The target was a sulfurtransferase from a Poribacteria bacterium.

Target sequence: MKTPMDLVLEAKQEIPEVSVDELKGKLDRDDNLVLIDVREGEEFSQGCIPSAIHMSRGTLEFQIGSQVPNQDQEIVLYCAAGARSLLAAQSLEKMGYKSLFSVEGGFRQWLDEGYEVASVEY

Starting antibody Fv, numbered sequentially along each chain: VH: QVQLQQSAAELARPGASVKMSCKASGYKSTSHNVHWVKQRPGQGLEWIGYINLGNGNSEYNQNFKDKTTLTADKSSSTAYMQLNSLTSEDSAVYYCARKESAIPFAYWGQGTLVTVSA VL: DIVLTQSPASLAVSLGQRATISCRASESVEYDYLYYLNWFQQTPGQPPKLLIYGALLLASGVPARFSGSGSGTDFSLNIHPMEEDDTAMYFCQQHVKLPLTFGGGTKLEIK

This is the structural model for those sequences.
Amino acid sequence: MKTPMDLVLEAKQEIPEVSVDELKGKLDRDDNLVLIDVREGEEFSQGCIPSAIHMSRGTLEFQIGSQVPNQDQEIVLYCAAGARSLLAAQSLEKMGYKSLFSVEGGFRQWLDEGYEVASVEY
Amino acid sequence: QVQLQQSAAELARPGASVKMSCKASGYKSTSHNVHWVKQRPGQGLEWIGYINLGNGNSEYNQNFKDKTTLTADKSSSTAYMQLNSLTSEDSAVYYCARKESAIPFAYWGQGTLVTVSA
Amino acid sequence: DIVLTQSPASLAVSLGQRATISCRASESVEYDYLYYLNWFQQTPGQPPKLLIYGALLLASGVPARFSGSGSGTDFSLNIHPMEEDDTAMYFCQQHVKLPLTFGGGTKLEIK
Repeated sequence: MKTPMDLVLEAKQEIPEVSVDELKGKLDRDDNLVLIDVREGEEFSQGCIPSAIHMSRGTLEFQIGSQVPNQDQEIVLYCAAGARSLLAAQSLEKMGYKSLFSVEGGFRQWLDEGYEVASVEY
Repeated sequence: QVQLQQSAAELARPGASVKMSCKASGYKSTSHNVHWVKQRPGQGLEWIGYINLGNGNSEYNQNFKDKTTLTADKSSSTAYMQLNSLTSEDSAVYYCARKESAIPFAYWGQGTLVTVSA
Repeated sequence: DIVLTQSPASLAVSLGQRATISCRASESVEYDYLYYLNWFQQTPGQPPKLLIYGALLLASGVPARFSGSGSGTDFSLNIHPMEEDDTAMYFCQQHVKLPLTFGGGTKLEIK
């Protein structure tokens, strides 16, 4: 019987990851990517990575098609620590998205590096 | 290739201060936490604190708050640790360590030996 | 502070056999479904070397005979088969919350 950690380890073998430092560089250069925060709404409301679009993991597959219709678009997904975003990326891969990355260490690692956090207004 | 080069061994008298360095090379980013760890001879490891080379933010283990001062020079990618009011208890090897991406403590300096003797 | 208790303090294992080292945390080292628990190897006169991170993940360049297991507060480092170069001190470490803490260490040697 597979555990949640078994699923995460499998996903790490299938989905390429980027570091928060690599992501910071991409954002500073204004690279053509879509950054998706797959955390729950309560987590997102307390702060996020600048330029992130919120699509909680529970609704991601139903929102992504209208928001990112081009399946060749580079998409970078993150969550709090990097587990949920790996699983989210696998789901999008099944839908045919071809350029998917998960952020190693998630928002926790972004905060640990002291990078700028965007405020979310109601 | 990432390397952490620490300053040379220190021989000091009780009551003095010493300041050691940890210089990073091979990094592409300017922002990283540099952690410091103490190891007395034949003993375990104690976390002292960290300093962020990018923004200067630091955190200290409470046990070292009055003993140590962490500083950084962003332009040279160098972290510094000063030990104050030295006693024999401060005789140890002091390591610096950094992450590689989200892989914690992937890189360690070679250590700086501090010997405090009367 | 999270206290990490390693056992045994010293272990002798025959070449080719399995060595198992335990690390018990006084409270959970989990954050957002991941474990913030590392294993290090240290030979005399050398800095610690990362073996396992995230309780389960093998660090780059580390032989597959090393493995990590566990969950919650109970973790193990396994070495199989035991080789001569594995004679060293082994430490667990948590980084889920400050202050970061290490286990007391386990001396592993060839029987």

All structures and binding outcomes here were predicted from computer models, not measured.

The first step changed heavy-chain serine 29 to arginine and light-chain valine 96 to serine. Modelled with the target, the variant was seemingly a far weaker binder than the starting design, which remained the working design. Ser29, in CDR-H1, had rested against target Asp21, while Val96, in CDR-L3, had hydrogen-bonded through its backbone to target Arg108. The variant could not be placed reliably, so the cause stayed unclear.

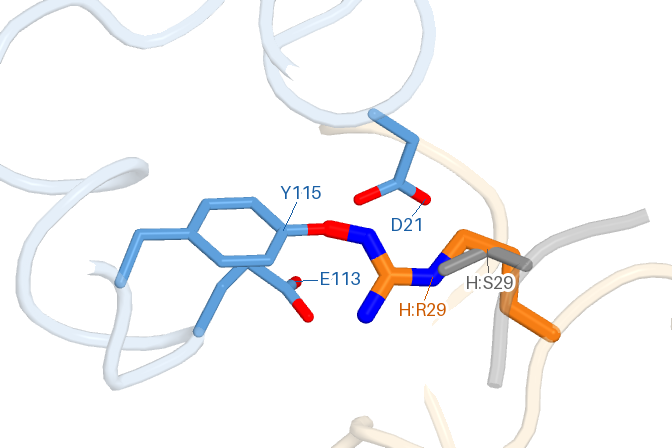
Heavy-chain serine 29 to arginine near target Asp21, Glu113 and Tyr115, with the old side chain gray, the new one orange and target residues blue. In every panel, a dashed line is a polar contact in that particular model; the description keeps to bonds found in a majority of the models.

The second step paired heavy-chain serine 29 to arginine with heavy-chain histidine 32 to serine, also in CDR-H1. Relative to the working design, predicted binding deteriorated sharply, and both edits were dropped. Arg29 lay against target Asp21 and hydrogen-bonded to its backbone, but formed no salt bridge. His32 had grazed target Asp21 and Glu113, whereas Ser32 brushed only Glu113. These small differences did not explain so large a loss.

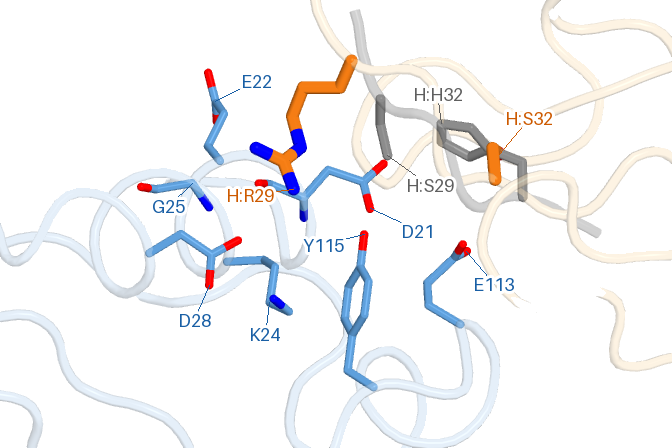
Heavy-chain serine 29 to arginine and histidine 32 to serine near target Asp21, Glu113 and Tyr115.

The third step changed heavy-chain histidine 32 to asparagine, heavy-chain glycine 54 to leucine and light-chain leucine 56 to valine. Next to the working design, this variant was predicted to bind better, and it took over. Asn32 formed hydrogen bonds with target Glu113, involving the backbone of each residue. In CDR-H2, Leu54 set a hydrophobic side chain against target Tyr115, where glycine had made no lasting contact. In CDR-L2, Val56 touched target Leu9, whereas leucine had touched Met5. The new polar and hydrophobic contacts could both have helped.

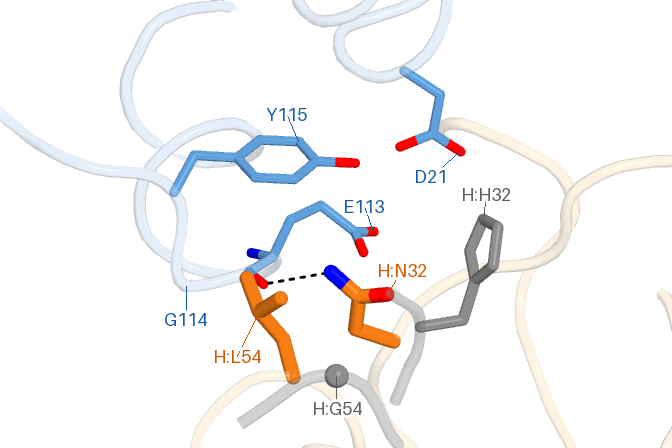
Heavy-chain histidine 32 to asparagine and glycine 54 to leucine near target Glu113, Gly114 and Tyr115.

The fourth step changed light-chain tyrosine 36 to arginine and leucine 57 to lysine. The pair was expected to weaken binding greatly and was discarded. Tyr36, in CDR-L1, had lain against target Arg108, and Leu57, in CDR-L2, against target Leu9 and Lys12. No dependable structure emerged, but each edit put a positive charge where the target already carried one, making repulsion a plausible cause.

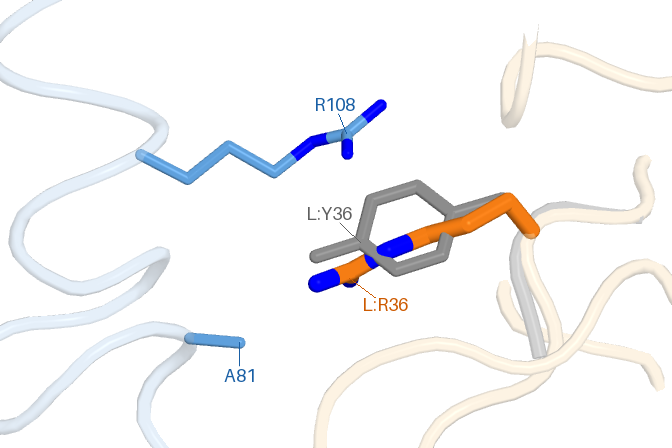
Light-chain tyrosine 36 to arginine, laid onto the earlier design's pose, near target Ala81 and Arg108.

The fifth step changed heavy-chain serine 31 to tryptophan and light-chain tyrosine 53 to leucine. Compared with the working design, these edits were predicted to reduce affinity severely, and neither was kept. Ser31, in CDR-H1, had hydrogen-bonded to target Glu113, while the framework residue Tyr53 had only skimmed target Glu104. The variant's placement was uncertain. A bulky ring may have fitted poorly where a small hydroxyl had served, though the framework edit could also have mattered.

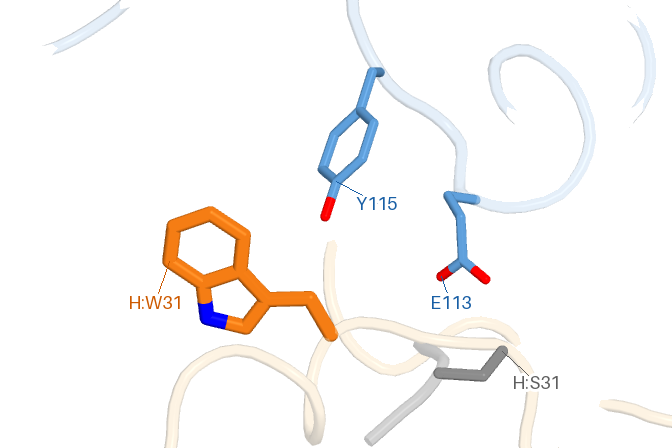
Heavy-chain serine 31 to tryptophan, laid onto the earlier design's pose, near target Glu113 and Tyr115.

The sixth step combined heavy-chain serine 101 to asparagine with light-chain tyrosine 31 to aspartate and tyrosine 36 to phenylalanine. The variant was modelled as binding less tightly than the working design and was set aside. In CDR-H3, Asn101 turned glancing contacts into packing on target Ser19 and hydrogen bonds with Val20, Glu104 and Gln109. Phe36 still lay against target Arg108. In CDR-L1, Asp31 formed a salt bridge with that arginine but gave up the tyrosine's packing on target Ala80, Ala81 and Arg108. Losing this broad ring contact may have outweighed the polar gains.

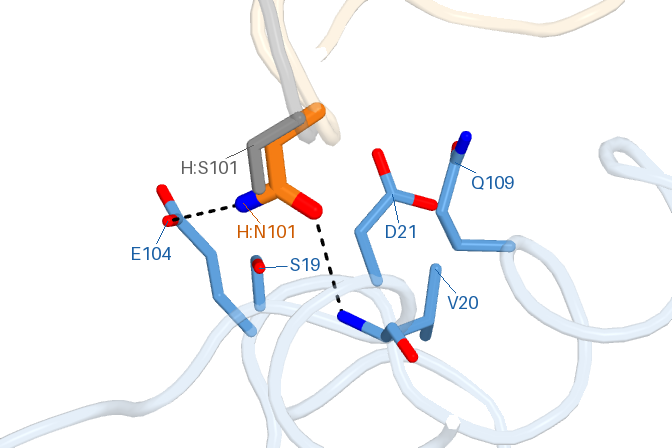
Heavy-chain serine 101 to asparagine near target Ser19, Val20, Glu104 and Gln109.

The seventh step changed heavy-chain glutamate 100 to lysine and light-chain valine 96 to aspartate. The modelled variant was seemingly a stronger binder and became the working design. Asp96 kept the backbone hydrogen bond to target Arg108 and added a salt bridge, although neighbouring light-chain His95 lost its own bond to that arginine. Here the charge pair came without sacrificing an aromatic ring, which probably helped. Position 100, in CDR-H3, made no persistent target contact before or after, but its charge reversal could also have contributed.

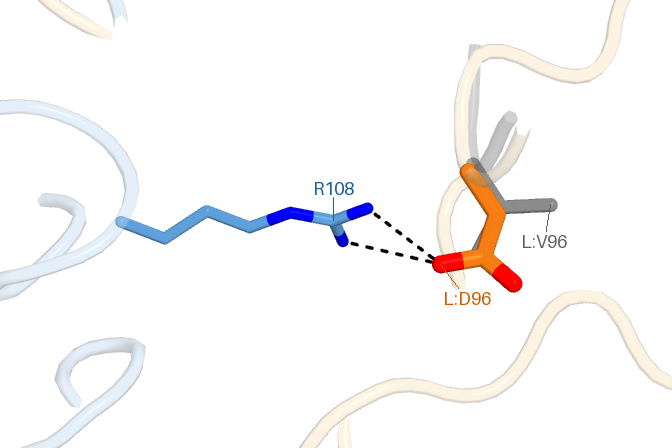
Light-chain valine 96 to aspartate beside target Arg108.

The eighth step changed heavy-chain serine 31 to glycine and light-chain tyrosine 31 to glycine. Predicted binding deteriorated relative to the working design, which was retained. The heavy-chain glycine lost serine's hydrogen bond to target Glu113, and the light-chain glycine scarcely reached target Ala81 and Arg108. Both deletions plausibly cost useful contact. Elsewhere, heavy-chain Asn33 lost a hydrogen bond to target Asp112, and heavy-chain Lys99 swapped a salt bridge with Asp112 for bridges with target Asp21 and Glu113.

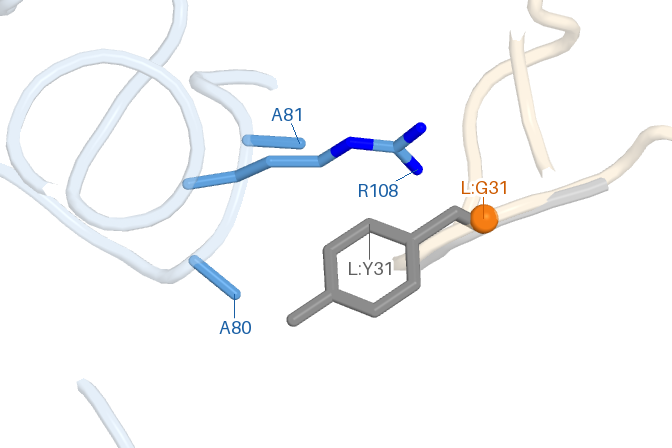
Light-chain tyrosine 31 to glycine near target Ala80, Ala81 and Arg108.

The ninth step combined heavy-chain serine 29 to arginine, heavy-chain alanine 102 to serine and light-chain tyrosine 35 to asparagine. The variant was predicted to bind about as well as the working design and was not adopted. Ser29 had by now only grazed target Asp21, and Arg29 found no stable partner. Position 35, in CDR-L1, stayed clear of the target with either residue. In CDR-H3, Ser102 kept alanine's contact with target Glu104 but not with Gln109. The edited positions thus changed little at the interface, and arginine 29 was evidently tolerable in this setting.

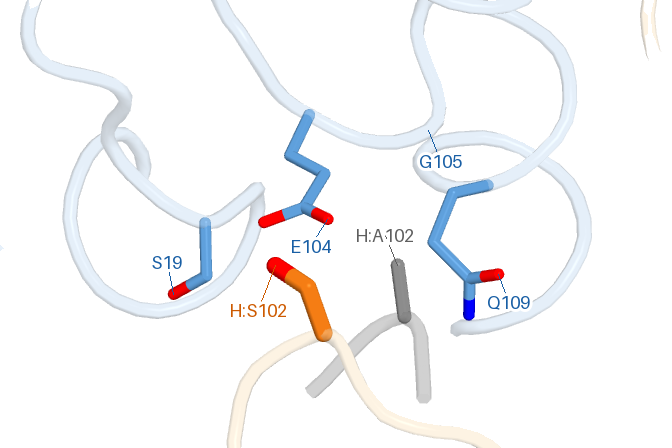
Heavy-chain alanine 102 to serine near target Ser19, Glu104 and Gln109.

The tenth step changed heavy-chain asparagine 32 to serine and light-chain valine 56 to lysine. These edits were expected to weaken binding greatly and were rejected. Ser32 lost asparagine's hydrogen bonds to target Glu113, and Lys56 made only faint contact with target Met5 and Leu9, against which valine had nestled. Serine was probably too short to stand in for asparagine, and a charged side chain seemed ill suited to the hydrophobic helix face.

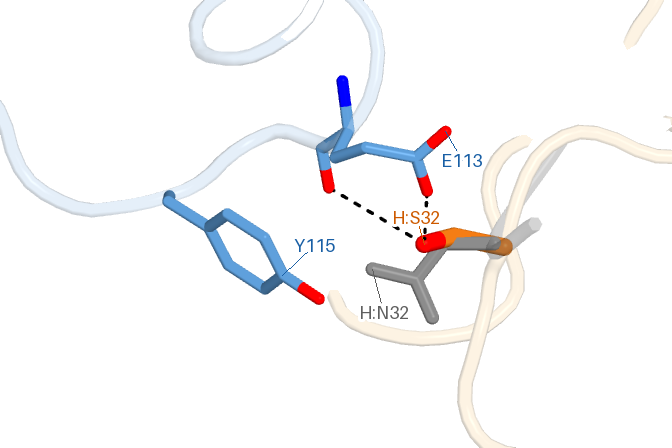
Heavy-chain asparagine 32 to serine near target Glu113 and Tyr115.

The eleventh step changed heavy-chain threonine 30 to alanine and light-chain leucine 34 to asparagine. The pair was predicted to reduce affinity, so the working design stood. Thr30, in CDR-H1, had only a marginal contact with target Asp21 to lose. Leu34, in CDR-L1, had covered target Met5, Ala81 and Ala83, whereas Asn34 retained only Ala81. Light-chain Tyr35 picked up contact with Met5, but a polar amide on this nonpolar patch remained the likelier cause of the decline.

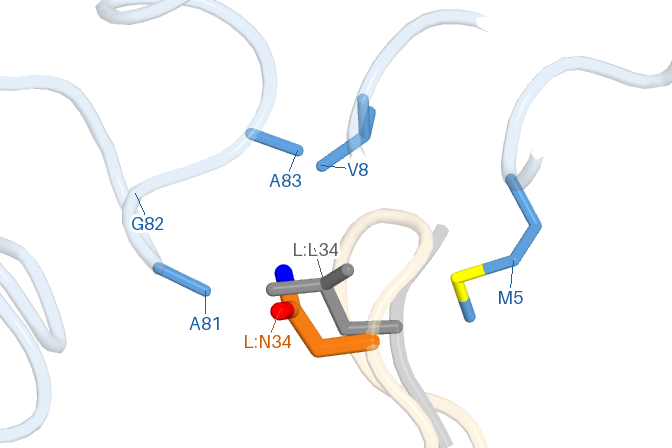
Light-chain leucine 34 to asparagine near target Met5, Ala81 and Ala83.

The twelfth step combined heavy-chain alanine 102 to serine with light-chain tyrosine 31 to glutamine and leucine 57 to methionine. The variant was modelled as binding far less tightly than the working design and was abandoned. Ser102 gained a hydrogen bond to target Glu104. However, Gln31 kept only target Ala81 among the tyrosine's partners, and Met57 merely brushed target Leu9 and left Lys12. Thinner light-chain packing was the probable cause, consistent with the earlier replacements of Tyr31.

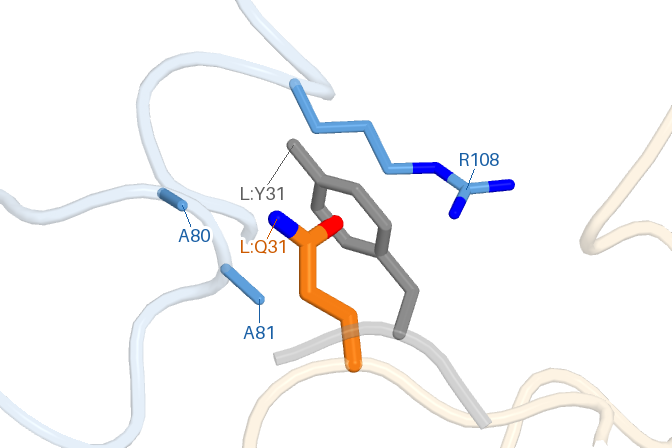
Light-chain tyrosine 31 to glutamine near target Ala80, Ala81 and Arg108.

The thirteenth step changed heavy-chain valine 34 to serine and alanine 102 to serine. In the model, the variant was seemingly a stronger binder, and it became the working design. Ser102 both touched and hydrogen-bonded to target Glu104, its hydroxyl suiting the carboxylate. Position 34, in CDR-H1, had no sustained target contact with either residue, so any effect was presumably indirect. Heavy-chain Lys99 again traded target Asp112 for Asp21, but similar shifts had accompanied poorer variants. Since Ser102 had also appeared in unimproved variants, the credit belonged to the pair.

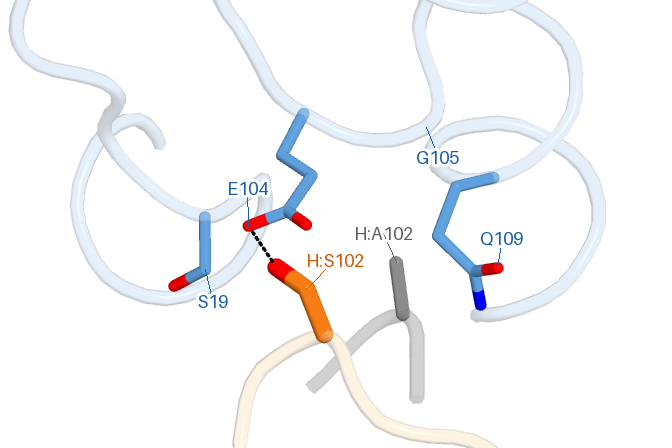
Heavy-chain alanine 102 to serine near target Glu104, Gly105 and Gln109.

The fourteenth step changed light-chain aspartate 32 to leucine and tyrosine 33 to threonine, both in CDR-L1. Predicted binding fell steeply relative to the working design, and the edits were dropped. Leu32 lay against target Ala80 and Ala81, and Thr33 against target Pro4 and Met5, where tyrosine had hardly reached Met5. But aspartate's salt bridge with target Arg84 vanished, as did a hydrogen bond from heavy-chain Asn32 to target Glu113. The extra packing apparently could not make up for these losses.

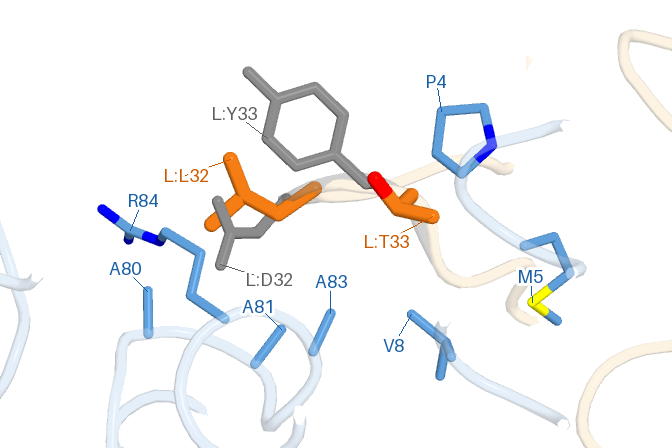
Light-chain aspartate 32 to leucine and tyrosine 33 to threonine near target Pro4, Met5, Ala80, Ala81 and Arg84.

The best design overall came from the thirteenth step. It carried heavy-chain Asn32, Ser34, Leu54, Lys100 and Ser102 with light-chain Val56 and Asp96, and was predicted to bind far better than the starting design, with a confidently modelled interface.

Final sequence: VH: QVQLQQSAAELARPGASVKMSCKASGYKSTSNNSHWVKQRPGQGLEWIGYINLLNGNSEYNQNFKDKTTLTADKSSSTAYMQLNSLTSEDSAVYYCARKKSSIPFAYWGQGTLVTVSA VL: DIVLTQSPASLAVSLGQRATISCRASESVEYDYLYYLNWFQQTPGQPPKLLIYGAVLLASGVPARFSGSGSGTDFSLNIHPMEEDDTAMYFCQQHDKLPLTFGGGTKLEIK

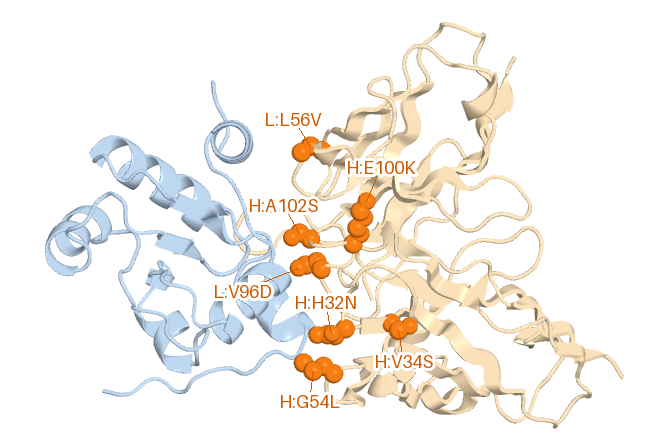
The whole final complex, with the target pale blue, the binder pale orange and side chains that differ from the start as orange spheres.

On the heavy chain, the predictions favored polar partners for the target's acidic residues: Ser31, Asn32 and Asn52 at Glu113, Asn33 at Asp112, Ser102 at Glu104, and a positive Lys99 bridging Asp21 and Glu113. Hydrophobic heavy-chain Leu54 covered target Tyr115. On the light chain, they favored acids facing the target's arginines, Asp32 at Arg84 and Asp96 at Arg108, with aromatic Tyr31 and Tyr36 lying against Arg108. Nonpolar light-chain Leu34, Val56 and Leu57 met target Ala81 and Ala83, Leu9, and Lys12, respectively.

Although no edit was tested alone, the predictions argued against giving up the light-chain Tyr31 ring or Asp32 charge, replacing heavy-chain Ser31, or shrinking heavy-chain residue 32 to serine. They also disfavored polar or charged side chains on the target's hydrophobic patches, and positive charges beside target Arg108 or Lys12. Overall, they favored adding contacts while leaving established packing and salt bridges in place.